Recognition of a molybdenum cofactor synthesis domain protein by a nanobody

Target, a molybdenum cofactor synthesis domain protein: MSFRVAVLTVSDTASKDARADKSGPLIRDLIQPHSFVVADSRIVPDNESVVKAVVATWCSSGNIDWIITTGGTGFGEHDRTPEAIKALLEREAPGLVHLLLSSSISHTPLAALSRPVAGSIGRTLVVTLPGSTKAVRENLTCLLESGILRLGQLIPDHSPRGVTVQ

Starting nanobody: QVQLQESGGGLVQAGGSLRLSCAASGTTDKNYVAGWYRQAPGKERELVAGISNLGITLYADSVKSRFTISRDNAKNTVYLQMNSLKPEDTAVYYCAAIPVTGEKDMYWGQGTQVTVSS

Predicted starting complex, target first:
Amino acid sequence: MSFRVAVLTVSDTASKDARADKSGPLIRDLIQPHSFVVADSRIVPDNESVVKAVVATWCSSGNIDWIITTGGTGFGEHDRTPEAIKALLEREAPGLVHLLLSSSISHTPLAALSRPVAGSIGRTLVVTLPGSTKAVRENLTCLLESGILRLGQLIPDHSPRGVTVQ
Amino acid sequence: QVQLQESGGGLVQAGGSLRLSCAASGTTDKNYVAGWYRQAPGKERELVAGISNLGITLYADSVKSRFTISRDNAKNTVYLQMNSLKPEDTAVYYCAAIPVTGEKDMYWGQGTQVTVSS
Repeated sequence: MSFRVAVLTVSDTASKDARADKSGPLIRDLIQPHSFVVADSRIVPDNESVVKAVVATWCSSGNIDWIITTGGTGFGEHDRTPEAIKALLEREAPGLVHLLLSSSISHTPLAALSRPVAGSIGRTLVVTLPGSTKAVRENLTCLLESGILRLGQLIPDHSPRGVTVQ
Repeated sequence: QVQLQESGGGLVQAGGSLRLSCAASGTTDKNYVAGWYRQAPGKERELVAGISNLGITLYADSVKSRFTISRDNAKNTVYLQMNSLKPEDTAVYYCAAIPVTGEKDMYWGQGTQVTVSS
């Protein structure tokens, strides 16, 4: 299988009752038709240390190409996903953040309050999404339809080393 | 379903130029990412340049500033303009395409030989 995805739902509510996680299942449904394989999915509470531990474990496994998180990206006291992910990123991808924010803001100006991050940890791409199913659908559809992931898939080892975007 | 046909290869002296074309048929859908790869004898196939459905490009460092990838969506054709050619650019050049949505099926052309003499 060529492109393996891990999905992380960050939600206090869903960590207590998995049936409350509507965004994790939606992510799976949205990416499956594009030949992405959901290799693992987890639900964790809004806790910075827990988010870091799960993401670090997936990256160290060596078999996850893309981590998609949903939830914990606002300005609430417990919204710590951006801090957890930024602490792990080796290279930030602010262009992806810009793409996602621009799309989200075009749907609602309230998206300006979101704090998405994106980047790489080793060979693993990490992208954070807001928690709502509407925002998940809008952001993933934008990302998938842009062709950016497909353009990156032209590179044999998924690393941008030795290539330059113009 | 999608068929790719390369043209424009040949023999050229070092410092010269060639323009490769990759015509896509079997679909009028321009919603694909395309790339040019090359393979010299005894070497692995390597990416030379890529272009998205929106026109975003990338290049291998070995060809940056000398090669330009472009596309003409009306003709459903992708081009590789190769300038300042060197003997180390000698290879079979392959066009490839991946649909942006749906299954990740990589379609390949048959290849065209580029030979750069010193």

The site comprised a helical stretch of the target from Leu144 to Leu154, the Pro33 to Ser35 loop and the C-terminal tail. Binder Val33, Leu47, Leu58 and Ile98 covered the target's hydrophobic Leu151, Leu154 and Ile155. The binder's CDR2 loop paired with the tail, while its CDR3 backbone hydrogen-bonded to target Arg150. Numbering is sequential along each chain. All structures and binding effects were predicted, not measured.

Mutant 1. Applied to this binder, leucine 54 to serine with tyrosine 59 to asparagine was predicted to be neutral. In CDR2, Ser54 replaced packing against target Ser146 with a hydrogen bond to its backbone, while Asn59 let go of target Thr164 and Gln166. Gains and losses may have cancelled, and the starting design remained the template.

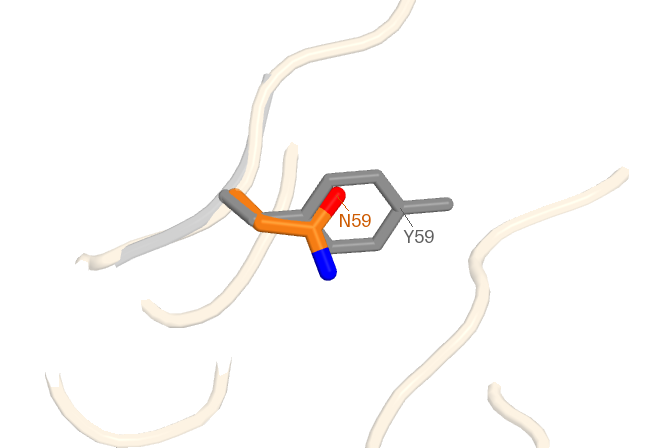
Tyrosine 59 (gray) to asparagine (orange), with the old binder laid onto the new pose and no target residue (elsewhere blue) near enough to draw. Dashes in these pictures mark polar contacts in a single prediction; only those that persist from model to model count as bonds in the text.

Mutant 2. The computed effect of methionine 106 to isoleucine was detrimental. This CDR3 position lost its light touch on target Leu154, and binder Lys104 lost its backbone hydrogen bond to target Ser35. The shorter, branched side chain may have unsettled the loop.

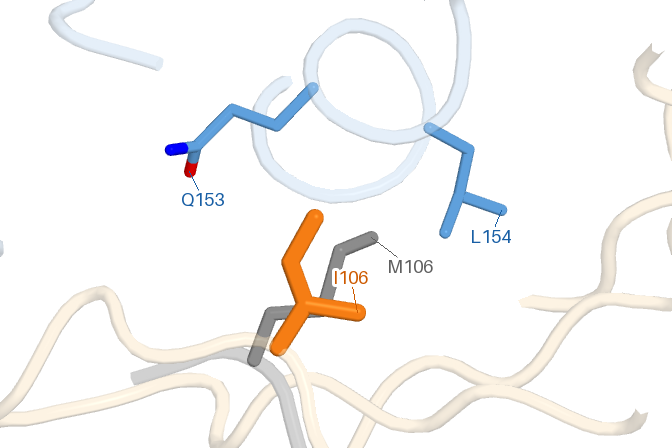
Methionine 106 to isoleucine, beside target Gln153 and Leu154.

Mutant 3. As a variant of the template, glycine 50 to serine with isoleucine 51 to leucine was modelled as a far weaker binder. Both original CDR2 residues had grazed target Leu151, and Gly50 also target Leu154. The mutant could not be placed reliably, so crowding by serine remained only a conjecture.

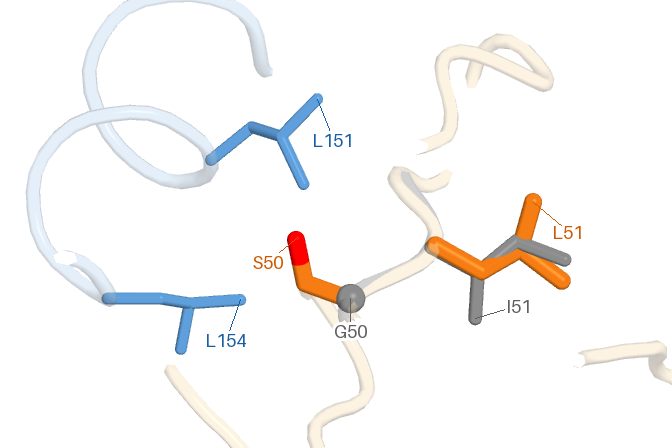
Glycine 50 to serine and isoleucine 51 to leucine, laid onto the earlier pose beside target Leu151 and Leu154.

Mutant 4. For tyrosine 59 to isoleucine with lysine 104 to arginine, predicted binding persisted essentially unchanged. Ile59 preserved the contacts with the target's tail. In CDR3, Arg104 reached target Phe3 and hydrogen-bonded to target Gln153, but its positive charge lay near target Arg150, perhaps offsetting those gains.

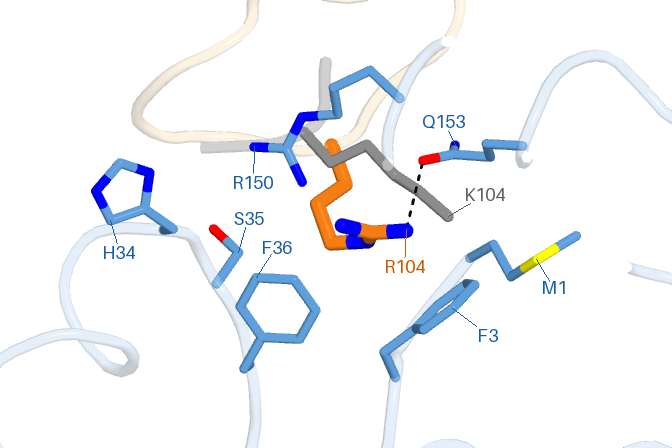
Lysine 104 to arginine, with target Phe3, Ser35, Arg150 and Gln153.

Mutant 5. The forecast for valine 100 to serine with lysine 104 to asparagine was worse binding. Val100 had rested against target Glu145 and Gly147, and Lys104 against target Arg150. Short polar replacements may have offered too little packing surface, but no dependable pose emerged to show this.

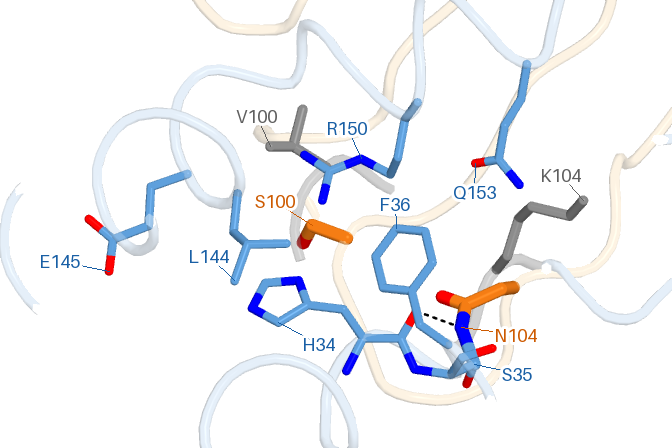
Valine 100 to serine and lysine 104 to asparagine, with target Ser35, Glu145 and Arg150.

Mutant 6. Upon mutation of tyrosine 59 to phenylalanine, the complex was expected to form about as readily. Backbone pairing with target Thr164 and packing against target Gln166 both survived, suggesting that the hydroxyl was dispensable.

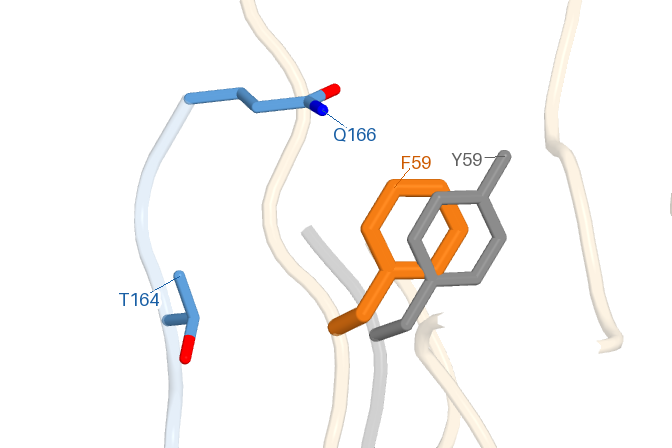
Tyrosine 59 to phenylalanine, beside target Thr164 and Gln166.

Mutant 7. Applied to the template, valine 100 to glutamate was predicted to be neutral. Residue 100 left target Glu145, Gly147 and Arg150 for Ser35. Hydrogen bonds from binder Asn31 and Asn53 to target Arg150 appeared, possibly compensating for those that CDR3 gave up.

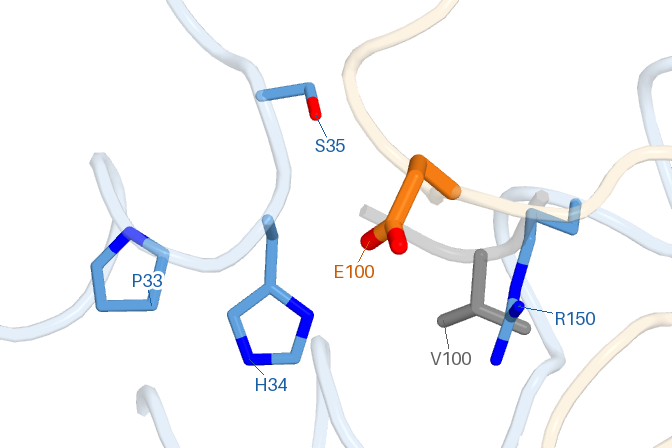
Valine 100 to glutamate, with the old binder laid onto the new pose near target Pro33, His34, Ser35 and Arg150.

Mutant 8. The modelled effect of asparagine 31 to lysine with lysine 104 to isoleucine was favorable. Position 31 in CDR1 made no lasting contact before or after. Ile104 kept the backbone hydrogen bond to target Ser35 and lay against target Ser35 and Gln153. Removing a positive charge near target Arg150 plausibly helped, although neither mutation was tested alone. This mutant became the template.

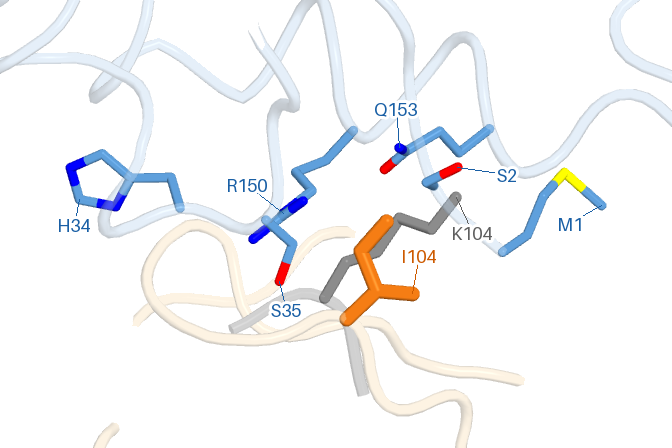
Lysine 104 to isoleucine, with target Ser35, Arg150 and Gln153.

Mutant 9. As a variant of that template, threonine 101 to leucine was a stronger predicted binder. Threonine had met only target His34, whereas leucine also reached target Leu144 and Glu145. The larger nonpolar side chain apparently bridged the target's loop and helix, and it was carried forward.

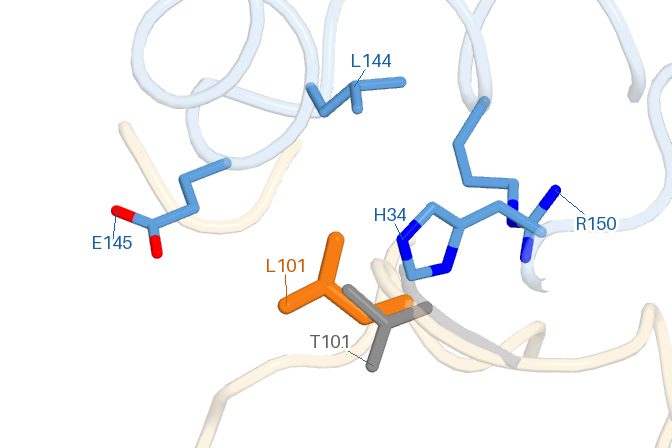
Threonine 101 to leucine, with target His34, Leu144, Glu145 and Arg150.

Mutant 10. For threonine 57 to glutamine, computed binding stayed about the same. This CDR2 residue held target Gln166 through a main-chain hydrogen bond, which either side chain allowed. The template was kept.

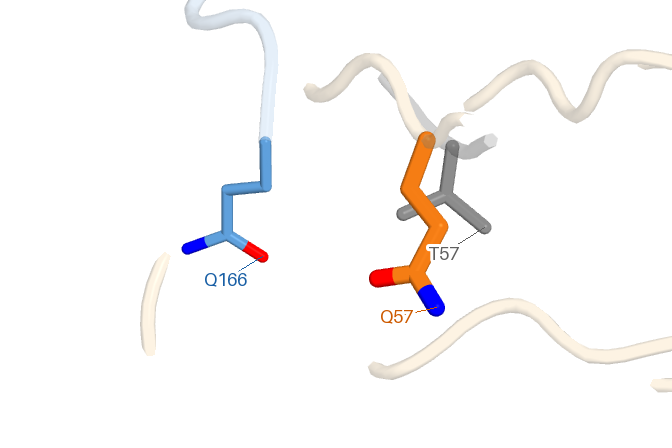
Threonine 57 to glutamine, beside target Gln166.

Mutant 11. In short, glutamate 103 to histidine brought no expected change in binding. Both residues only skimmed target Pro33, Ser35 and Arg150. New contacts from binder Ile104 and Met106 to target Met1 gave no evident advantage.

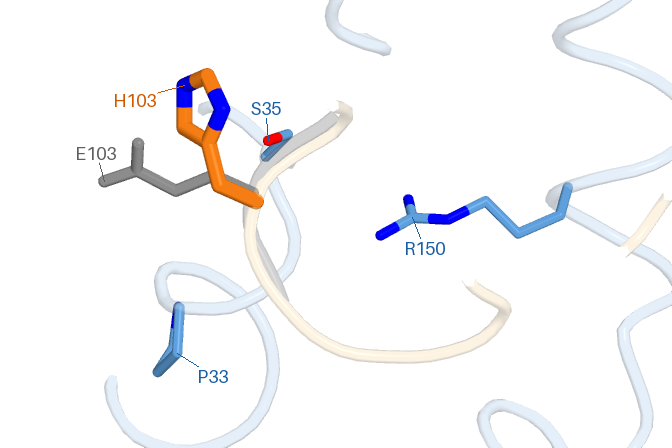
Glutamate 103 to histidine, near target Pro33, Ser35 and Arg150.

Mutant 12. Upon mutation of isoleucine 51 to tyrosine and serine 52 to glycine, the complex was predicted to form less readily. Tyr51 still only brushed target Leu151, and Gly52 lost serine's faint contacts with target Ser146 and Gly147. These small differences explained little, though glycine may have loosened CDR2.

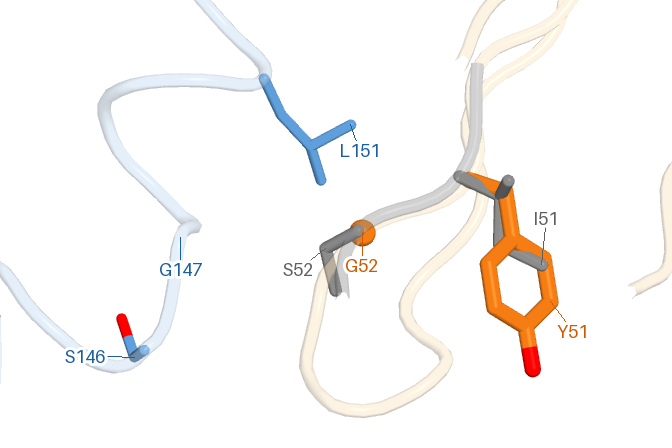
Isoleucine 51 to tyrosine and serine 52 to glycine, with target Ser146, Gly147 and Leu151.

Mutant 13. Applied together, glycine 35 to asparagine in CDR1 and leucine 58 to arginine in CDR2 were predicted to be detrimental. Arg58 set a charged side chain against the target's nonpolar Leu151 and Ile155. Asn35 added bulk near target Leu154, which lost its packing with binder Val33 and Leu47 and its hydrogen bond from binder Tyr37. Either mutation could have disturbed this hydrophobic patch.

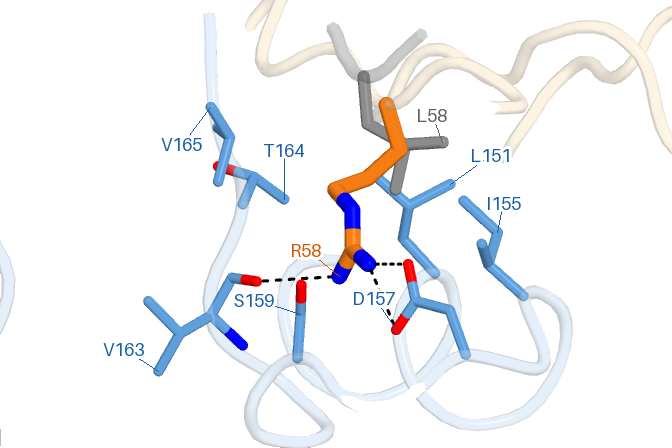
Leucine 58 to arginine, with target Leu151, Ile155, Asp157 and Val165.

Mutant 14. The computed effect of glutamate 103 to proline was favorable, and the mutation joined the template. The contacts did not explain it, since proline remained at the fringe of target Pro33, Ser35 and Arg150. Binder Ser52 gained packing against target Leu151, while some tail contacts lapsed. Because histidine had removed the charge without benefit, stiffening of CDR3 was the more plausible cause.

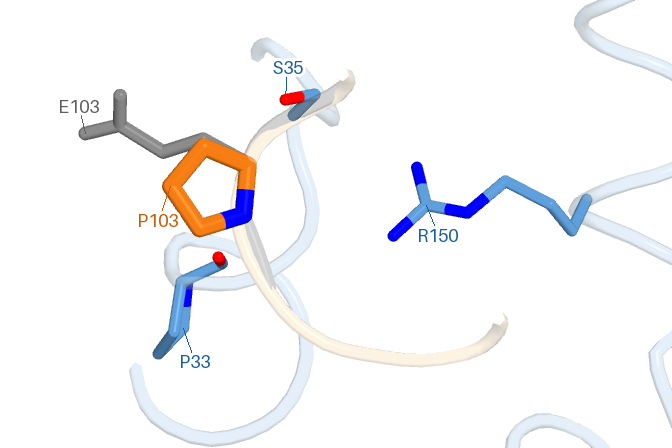
Glutamate 103 to proline, near target Pro33, Ser35 and Arg150.

Mutant 15. As a variant of the template, threonine 57 to glutamine with leucine 58 to phenylalanine was modelled as a stronger binder. Phe58 stayed on target Leu151 and Ile155 and extended to Gly162. Gln57 paired with the backbone of target Thr164, where threonine had by then been only loosely engaged. Glutamine's earlier neutrality pointed toward the aromatic ring, but that test used a different template. Both mutations were retained.

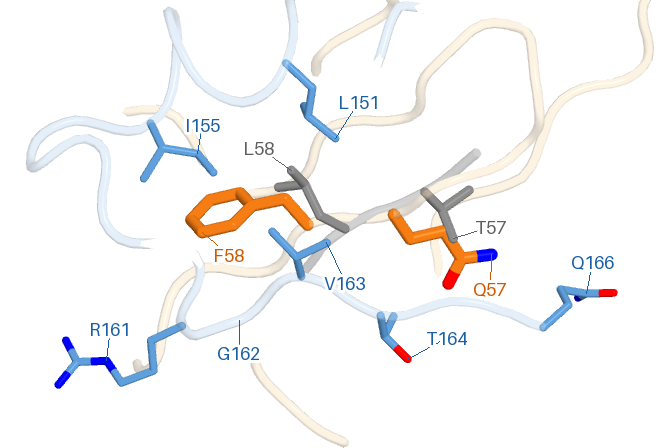
Threonine 57 to glutamine and leucine 58 to phenylalanine, with target Leu151, Ile155, Gly162 and Thr164.

Mutant 16. The prediction for isoleucine 56 to aspartate with isoleucine 104 to histidine was far worse binding. In CDR2, Asp56 abandoned the hydrophobic contacts with target Ile148 and Val165. His104 kept its backbone hydrogen bond to target Ser35 but no longer packed against target Ser35, Arg150 or Gln153. Either loss, or both, could have accounted for the decline.

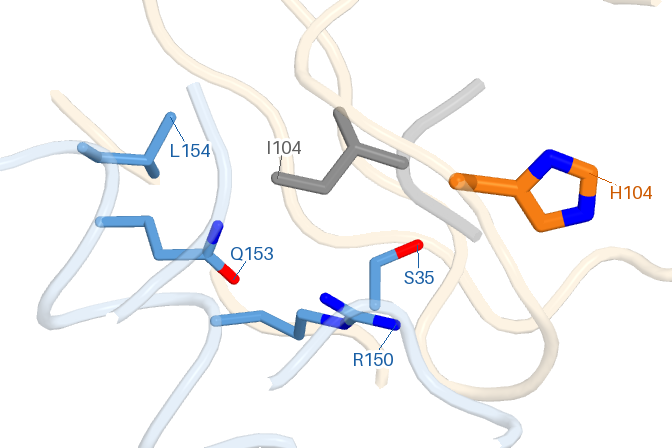
Isoleucine 104 to histidine, with target Ser35, Arg150, Gln153 and Leu154.

The best design was mutant 15, predicted to bind far better than the starting nanobody, with a confidently modelled interface. Its new residues were Lys31, Gln57, Phe58, Leu101, Pro103 and Ile104.

Final nanobody: QVQLQESGGGLVQAGGSLRLSCAASGTTDKKYVAGWYRQAPGKERELVAGISNLGIQFYADSVKSRFTISRDNAKNTVYLQMNSLKPEDTAVYYCAAIPVLGPIDMYWGQGTQVTVSS

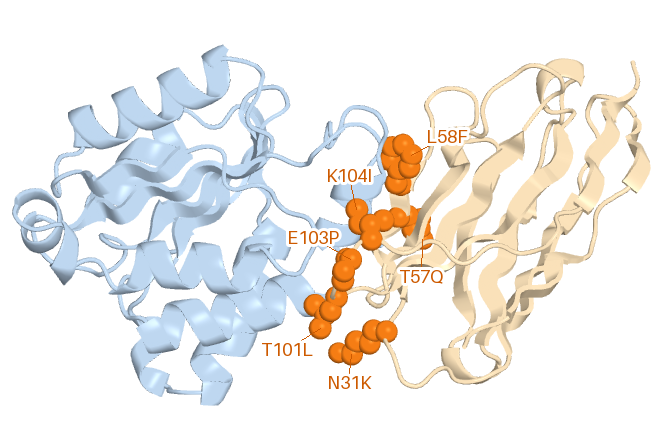
The whole final complex, with the target pale blue, the binder pale orange and side chains that differ from the start as orange spheres.

Against this target, the predictions favored nonpolar cover for its Leu151, Leu154 and Ile155, supplied by binder Val33, Leu47, Phe58 and Ile98, with binder Ile56 resting on target Ile148 and Val165. Most hydrogen bonds came from the binder's backbone, with positions 57 and 59 pairing with the target's tail and CDR3 engaging target His34, Ser35 and Arg150. Within CDR3, the preferred side chains were a leucine at 101 long enough to span loop and helix, a proline at 103 and an uncharged aliphatic residue at 104. Binder position 59 tolerated varied side chains.

The predictions disfavored isoleucine in place of binder Met106. They also argued against charged residues at binder positions 56 and 58, asparagine or histidine at 104, enlarging Gly35 or Gly50, and altering Ile51 or Ser52, although each of these cautions rested on paired mutations.